# Side-chain preferences of a minibinder for an Enterobacter LuxR-type regulator

The starting design is a helical minibinder of 68 residues that lays its first helix across a largely nonpolar surface of its target, with its third helix adding contacts alongside. The target is a LuxR C-terminal-related transcriptional regulator from Enterobacter, possibly a single domain of the full protein. All structures and binding outcomes here are computed, and none has been measured.

Target sequence: MFLVITKDVFFLNALIHLLGKYEIIHITSVDQICNTRHKHAYVIVDSLNNNIFHTEIGKKIKTLAPAYAYVISPFAIKKCLGNTPTVFLDRDANIFEFIRTLERGYNFRNTAMLSFSHKQHQILTLIVQEVPGEDIAELLRISRKTFYSHKYNIMLLLKLRKMCDLVKLSIAQYLV

Starting design: SLKNPKQRYAVAYAILYFIQLKNRGYTLDEAIAEVEKAKEYFKRKDPNVDYDKPFEEAKEQIKAYFAQ

The predicted pose of the binder on its target:
Amino acid sequence: MFLVITKDVFFLNALIHLLGKYEIIHITSVDQICNTRHKHAYVIVDSLNNNIFHTEIGKKIKTLAPAYAYVISPFAIKKCLGNTPTVFLDRDANIFEFIRTLERGYNFRNTAMLSFSHKQHQILTLIVQEVPGEDIAELLRISRKTFYSHKYNIMLLLKLRKMCDLVKLSIAQYLV
Amino acid sequence: SLKNPKQRYAVAYAILYFIQLKNRGYTLDEAIAEVEKAKEYFKRKDPNVDYDKPFEEAKEQIKAYFAQ
């Protein structure tokens, strides 16, 4: 059984063809997730324009504790679904390797993919929502010094001179 | 519905490949041309499999997606 969280019905149709021997459930709301019915499910999160990791759906998936998760993203996020074993798949990866990874239930690709800590991803999520930096530090209950340290490290990882240029990067579509 | 696993794989390949091409800024005509090349690859690898029908189904979904 696969729970598929996506806003892209075209991507969903491709998964239905590929995984058609399995039960596939399209999840669009938190109320569709049942802890008893879905306790052994695999989860596929398509994060393109669909940043669910700090939402009610993300919290519900963490509580469900699925057997395995696939996150469609050009970057990795530590602990994005709690302790659930998770593999990250780039939409722009080699298409044969992308499909093979979904079919086999594991990723044997190298780990050179950009990776954010849980805290870095929280900060990025708030930055794309245009939350002022002072408010981010307060919301996350961290010092201003700690916030600027995270911001500096994020800018190094992304090769940005100005954080406002984040929205120009293709990865920004995976933060909204 | 397609019963042959090779045909289902080919449809999934075509749709996912098209999504990548669209995200790279290809026009509909450019993306269809690339998907047709992929169909010819599948035909060469498995000539006894009907790949025309599954690729026509994928192209109908692709055109519907672009109409949004």

Along binder helix 1, Y9, V11, A12 and Y13 together cover target H17, L18, I95, F96 and I99. Binder L16 sits among nonpolar side chains, I15, F18 and I19 gather around target F10, and binder Q20 reaches the target loop running from R91 to A93. From helix 3, binder Q61 hydrogen-bonds to target N13, while I62 and Y65 also rest against target F10. Each variant is made from the best design so far and compared with it.

## The central face of helix 1 and the target loop

The thing to know about I15V is that it is predicted to weaken the interaction with the target. Binder I15 touches target F10 and A14, whereas valine, one carbon smaller, reaches only A14. The lost packing against the aromatic ring is the likely cost.

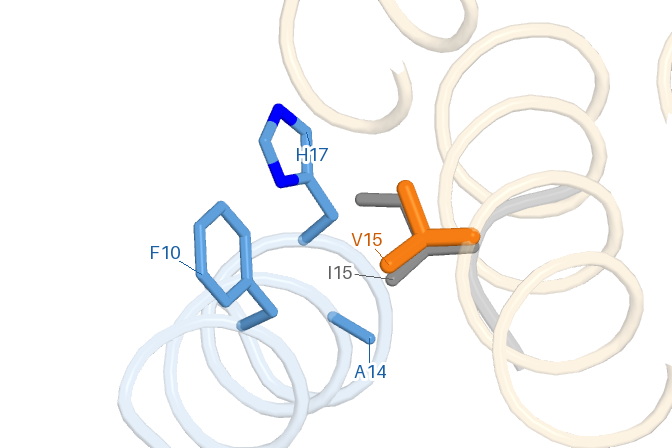
Binder substitution I15V beside target F10, A14 and H17, with the old side chain in gray, the new one in orange and target residues in blue. Here and below, any dashes link polar atoms that lie close in one sampled model; some don't hold up in repeat predictions, and the text doesn't count them.

Consider Q20E, which greatly worsens predicted binding. Binder Q20 hydrogen-bonds to the backbone of target R91 and A93 and lies against R91, D92 and I95, but the glutamate variant cannot be placed reliably on the target. Glutamate has nearly the same shape yet lacks the amide's hydrogen-bond donor, and it would bring a negative charge close to target D92. Either difference could be responsible.

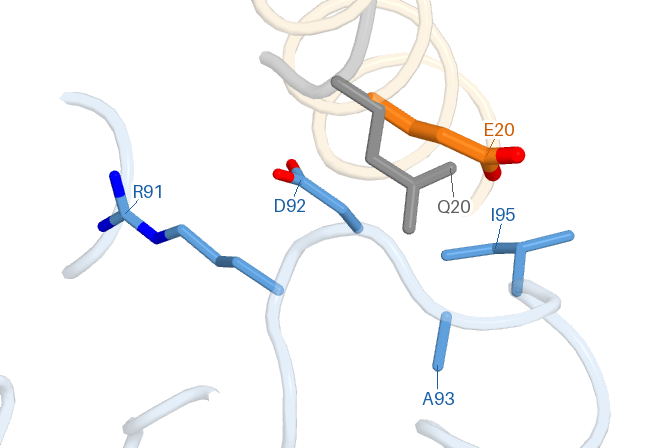
Binder substitution Q20E with target R91, D92, A93 and I95.

The effect of Q20Y on computed binding is strongly detrimental. No dependable bound arrangement emerges, so the tyrosine's contacts are unknown. Its hydroxyl can donate a hydrogen bond, but at the end of a rigid ring it is probably poorly placed to meet the loop backbone as glutamine does.

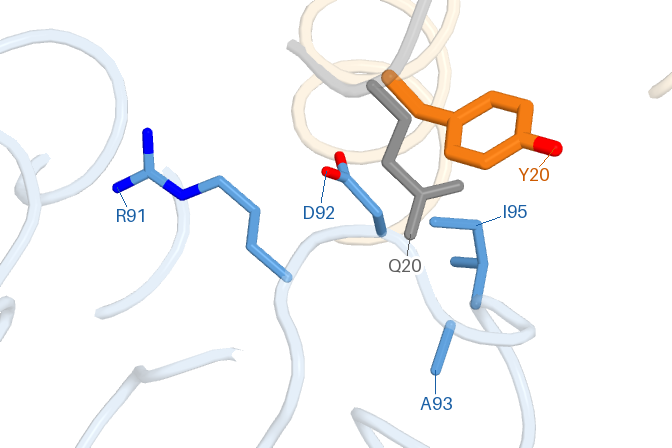
Binder substitution Q20Y with target R91, D92, A93 and I95.

The main point about A12F is that it sharply weakens the modelled interaction. Binder A12 rests against target L18, and with phenylalanine in its place the position of the binder becomes uncertain. A plausible reading is that helix 1 passes too close to the target here to admit a ring.

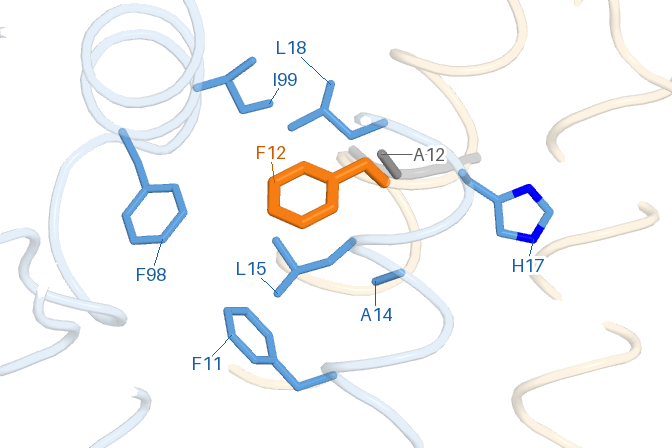
Binder substitution A12F among target F11, A14, L15, H17, L18, F98 and I99.

Take L16Q, which is expected to make binding far worse. Binder L16 nestles among target F11, A14, I95, F98 and I99, and the glutamine variant yields no trustworthy complex. Burying an amide there would presumably strip it of water without supplying polar partners in return.

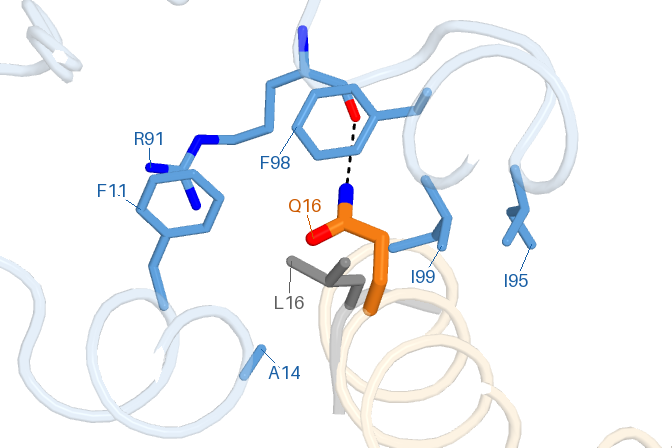
Binder substitution L16Q among target F11, A14, R91, I95, F98 and I99.

The predicted effect of Q20F is a large loss of binding, and the binder's placement is again unresolved. The phenylalanine side chain cannot form hydrogen bonds, which suggests that nonpolar bulk is a poor replacement for glutamine's hold on the backbone of target R91 and A93.

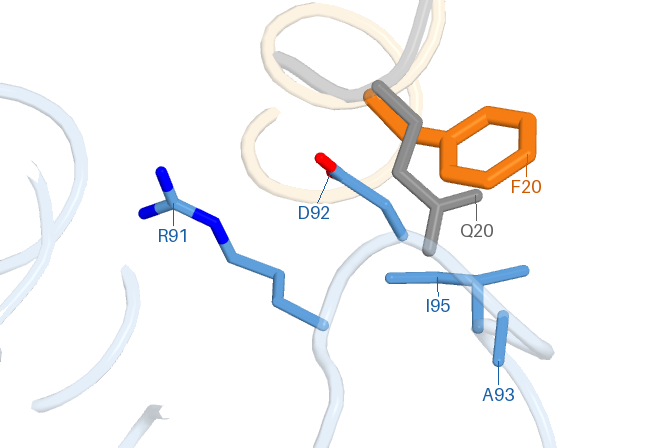
Binder substitution Q20F with target R91, D92, A93 and I95.

What matters about Q20W is that it weakens the predicted interaction, though less severely than the other substitutions at this position. Tryptophan gives up the hydrogen bonds to target R91 and A93, but bonds to the backbone of D92 and lies against D92 and I95. Elsewhere, binder I15 and F18 lose target F10 and binder L16 loses target I95, while binder A12 and A64 gain target A14 and F10, respectively. Since the largest replacement does the least harm, size alone cannot explain this position. The indole NH may preserve a partial hold on the loop at the price of disturbed packing.

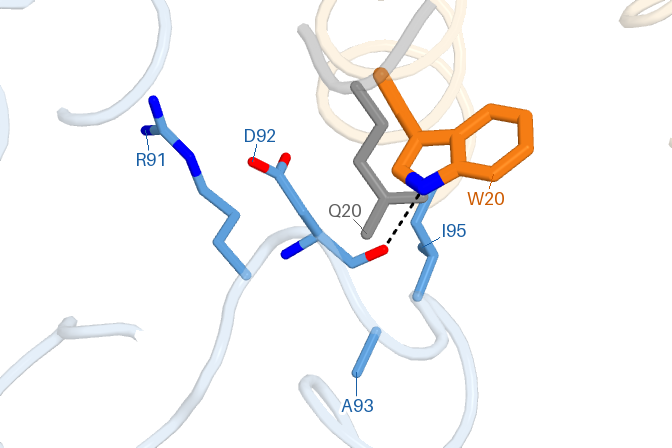
Binder substitution Q20W with target R91, D92, A93 and I95.

Consider L16T, which lowers computed binding steeply. The variant has no well-defined place on the target. Threonine is shorter than leucine, partly polar and less suited to a helix, so it probably cannot fill the space between target F11, A14, I95, F98 and I99.

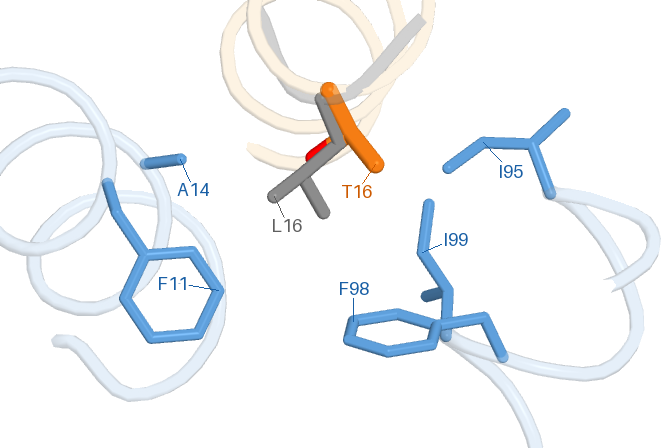
Binder substitution L16T, laid onto the earlier design's pose, with target F11, A14, I95, F98 and I99.

The effect of L16D on modelled binding is severely detrimental, and no reliable contacts can be read from it. Aspartate would put a short, charged side chain into the nonpolar pocket that leucine occupies, which is generally very costly. The starting design remains the best design so far.

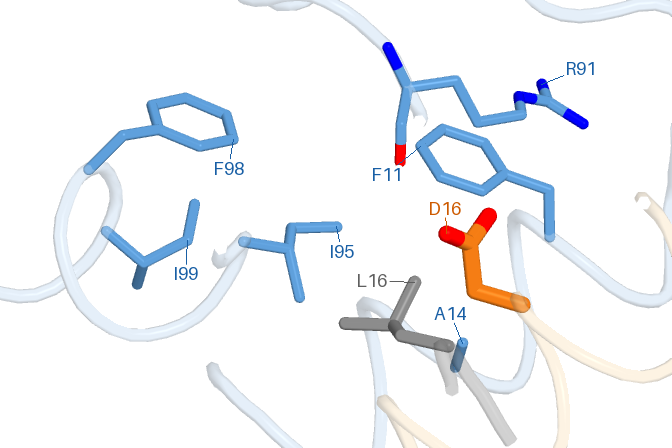
Binder substitution L16D among target F11, A14, R91, I95, F98 and I99.

## The rim of the interface

The thing to know about Y17L is that it is predicted to strengthen the interaction. Binder Y17 only grazes target I95, whereas leucine settles against it. Further contacts appear between binder R8 and target H17, binder A12 and target A14, and binder I15 and target N13. The aliphatic side chain may fit I95 better and let the whole helix seat more closely. Y17L is carried forward.

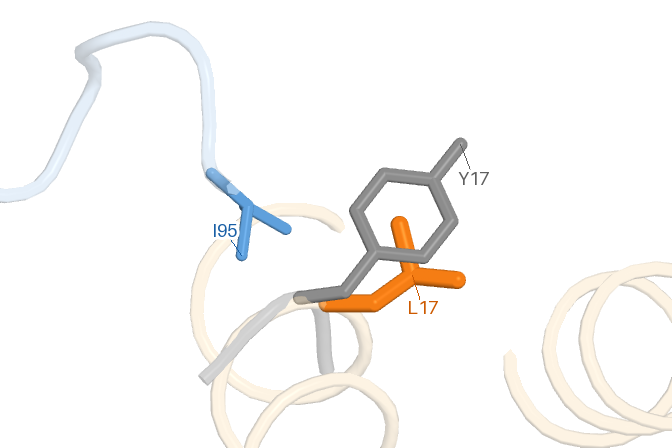
Binder substitution Y17L beside target I95.

Take E57I, which improves computed binding. Binder E57, on helix 3, has no consistent contact with the target, and isoleucine merely brushes target H17. Binder Q61 gains a hydrogen bond to that histidine, while a salt bridge between binder R24 and target D92 is lost. These mixed changes do not clearly explain the gain, which may be indirect. The best design so far becomes Y17L+E57I.

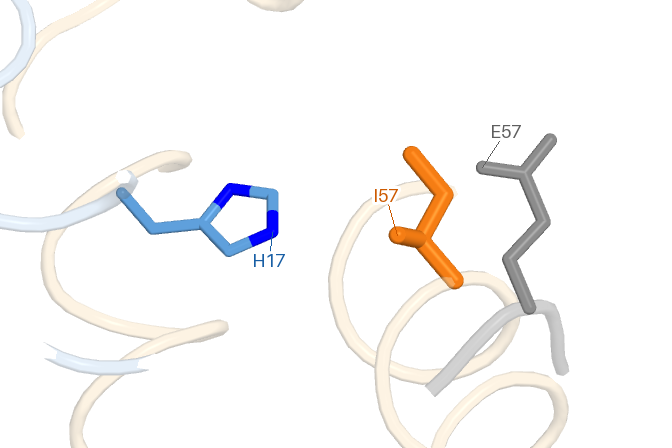
Binder substitution E57I beside target H17.

The effect of F42M on predicted binding is detrimental. Binder F42, on helix 2, makes only glancing contact with target F96, and methionine makes none that persists. Binder Y9 and Y13 lose their contact with F96 as well, so the ring of F42 may serve mainly to support these helix 1 side chains. Phenylalanine is retained.

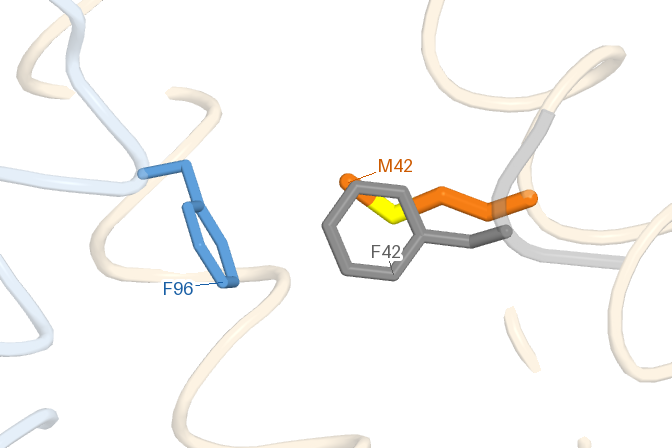
Binder substitution F42M beside target F96.

## The nonpolar surface around target I95

The main point about L16I is that it greatly weakens the modelled interaction. Isoleucine still meets target A14, I95, F98 and I99 but no longer reaches F11. Binder L17 and Q20 also lose target I95, and binder Y9 exchanges target F96 for E103. Leucine and isoleucine are isomers, so the pocket appears to select for shape as well as nonpolar character.

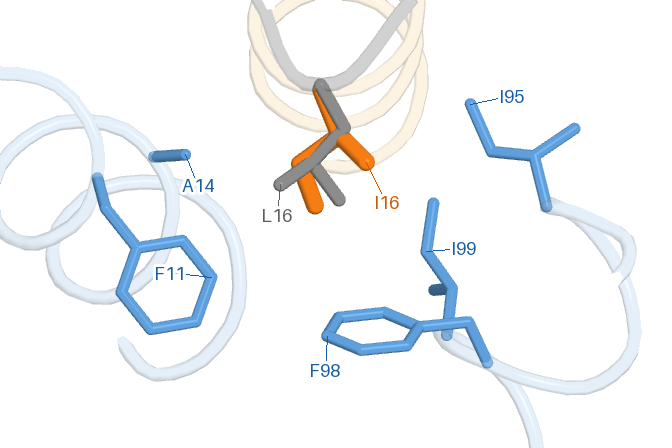
Binder substitution L16I among target F11, A14, I95, F98 and I99.

Consider L16F, which is expected to make binding much worse. The ring keeps target F11, A14, I95 and F98, gains L18 and loses I99. Binder Q20 shifts a backbone hydrogen bond from target R91 to D92 and picks up N94, binder Y9 moves from target F96 to I95, and binder L17 loses I95. The larger side chain seems to be accommodated only by displacing its neighbours, and leucine stays.

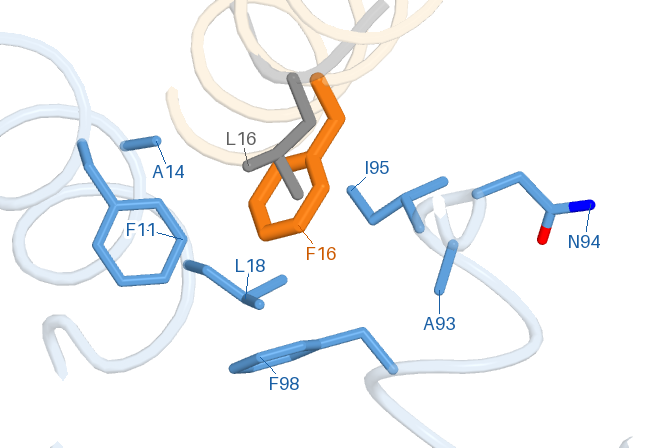
Binder substitution L16F among target F11, A14, L18, A93, N94, I95 and F98.

The effect of Y13F on computed binding is about neutral. In the best design so far, binder Y13 lies against target I95 and F96, and phenylalanine keeps these contacts while adding I99. The ring apparently does the work, with little contribution from the hydroxyl. The substitution is not carried forward.

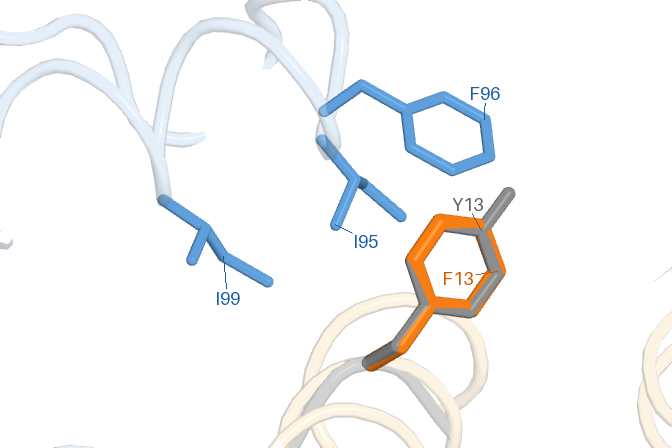
Binder substitution Y13F with target I95, F96 and I99.

## Helix 3 and target F10

What matters about I62A is that it strengthens the predicted interaction. Alanine, like isoleucine, touches target F10. Binder Q61 now lies against F10 too and hydrogen-bonds to target N13 in place of H17, while binder N23 gains a hydrogen bond to target D92. A smaller side chain may let helix 3 settle more comfortably around the ring. I62A is carried forward.

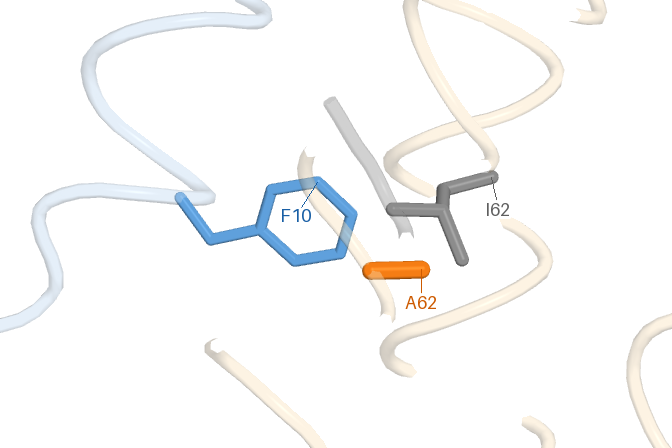
Binder substitution I62A beside target F10.

Take A62T, which leaves modelled binding about where it is. Threonine only skims target F10. Binder A64 gains contact with that ring, binder I15 and F18 lose it, and binder R8 parts from target H17. The contacts do not explain why these losses cost so little, although threonine shares with alanine the feature of being smaller than isoleucine. Alanine is retained.

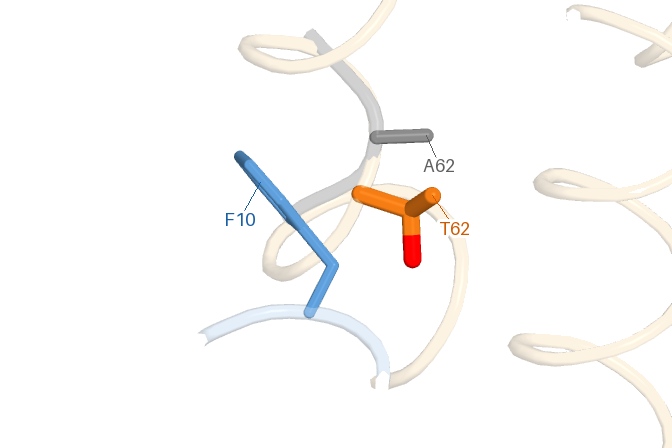
Binder substitution A62T beside target F10.

## The interface as a whole

The best design overall is Y17L+E57I+I62A. Its predicted binding is far better than that of the starting design, and its interface is modelled with confidence.

Final design: SLKNPKQRYAVAYAILLFIQLKNRGYTLDEAIAEVEKAKEYFKRKDPNVDYDKPFEIAKEQAKAYFAQ

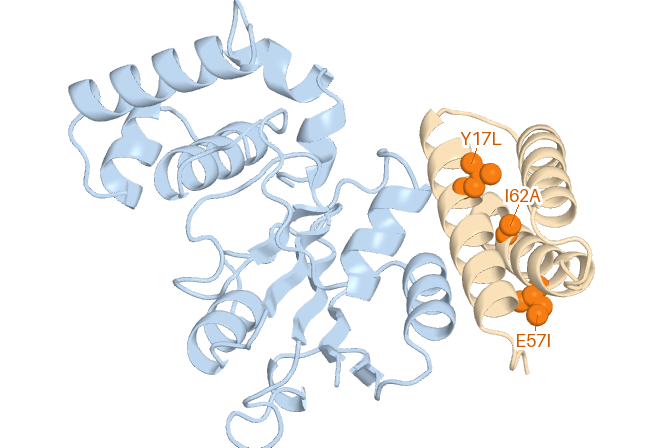
The whole final complex, with the target in pale blue, the binder in pale orange and the side chains that differ from the start as orange spheres.

The predictions favor a binder whose first helix carries most of the interface with closely fitted side chains. Position 16 calls for leucine in the pocket formed by target F11, A14, I95, F98 and I99, where polar, charged, beta-branched and aromatic replacements all fare far worse. Position 20 calls for glutamine, whose neutral amide can bond to the backbone of the target loop, in preference to an acid or a ring. Alanine is favored over a bulky ring at position 12, and isoleucine over the shorter valine at position 15.

Around this core, the predictions favor leucine at binder position 17 against target I95, isoleucine over glutamate at 57, and a small residue such as alanine or threonine at 62 beside target F10. Either tyrosine or phenylalanine serves at binder position 13, and phenylalanine is preferred to methionine at 42 despite its marginal contact. The changes most to be avoided are those that crowd position 12, alter the shape or polarity of position 16, or deprive position 20 of its hydrogen bonds to the loop.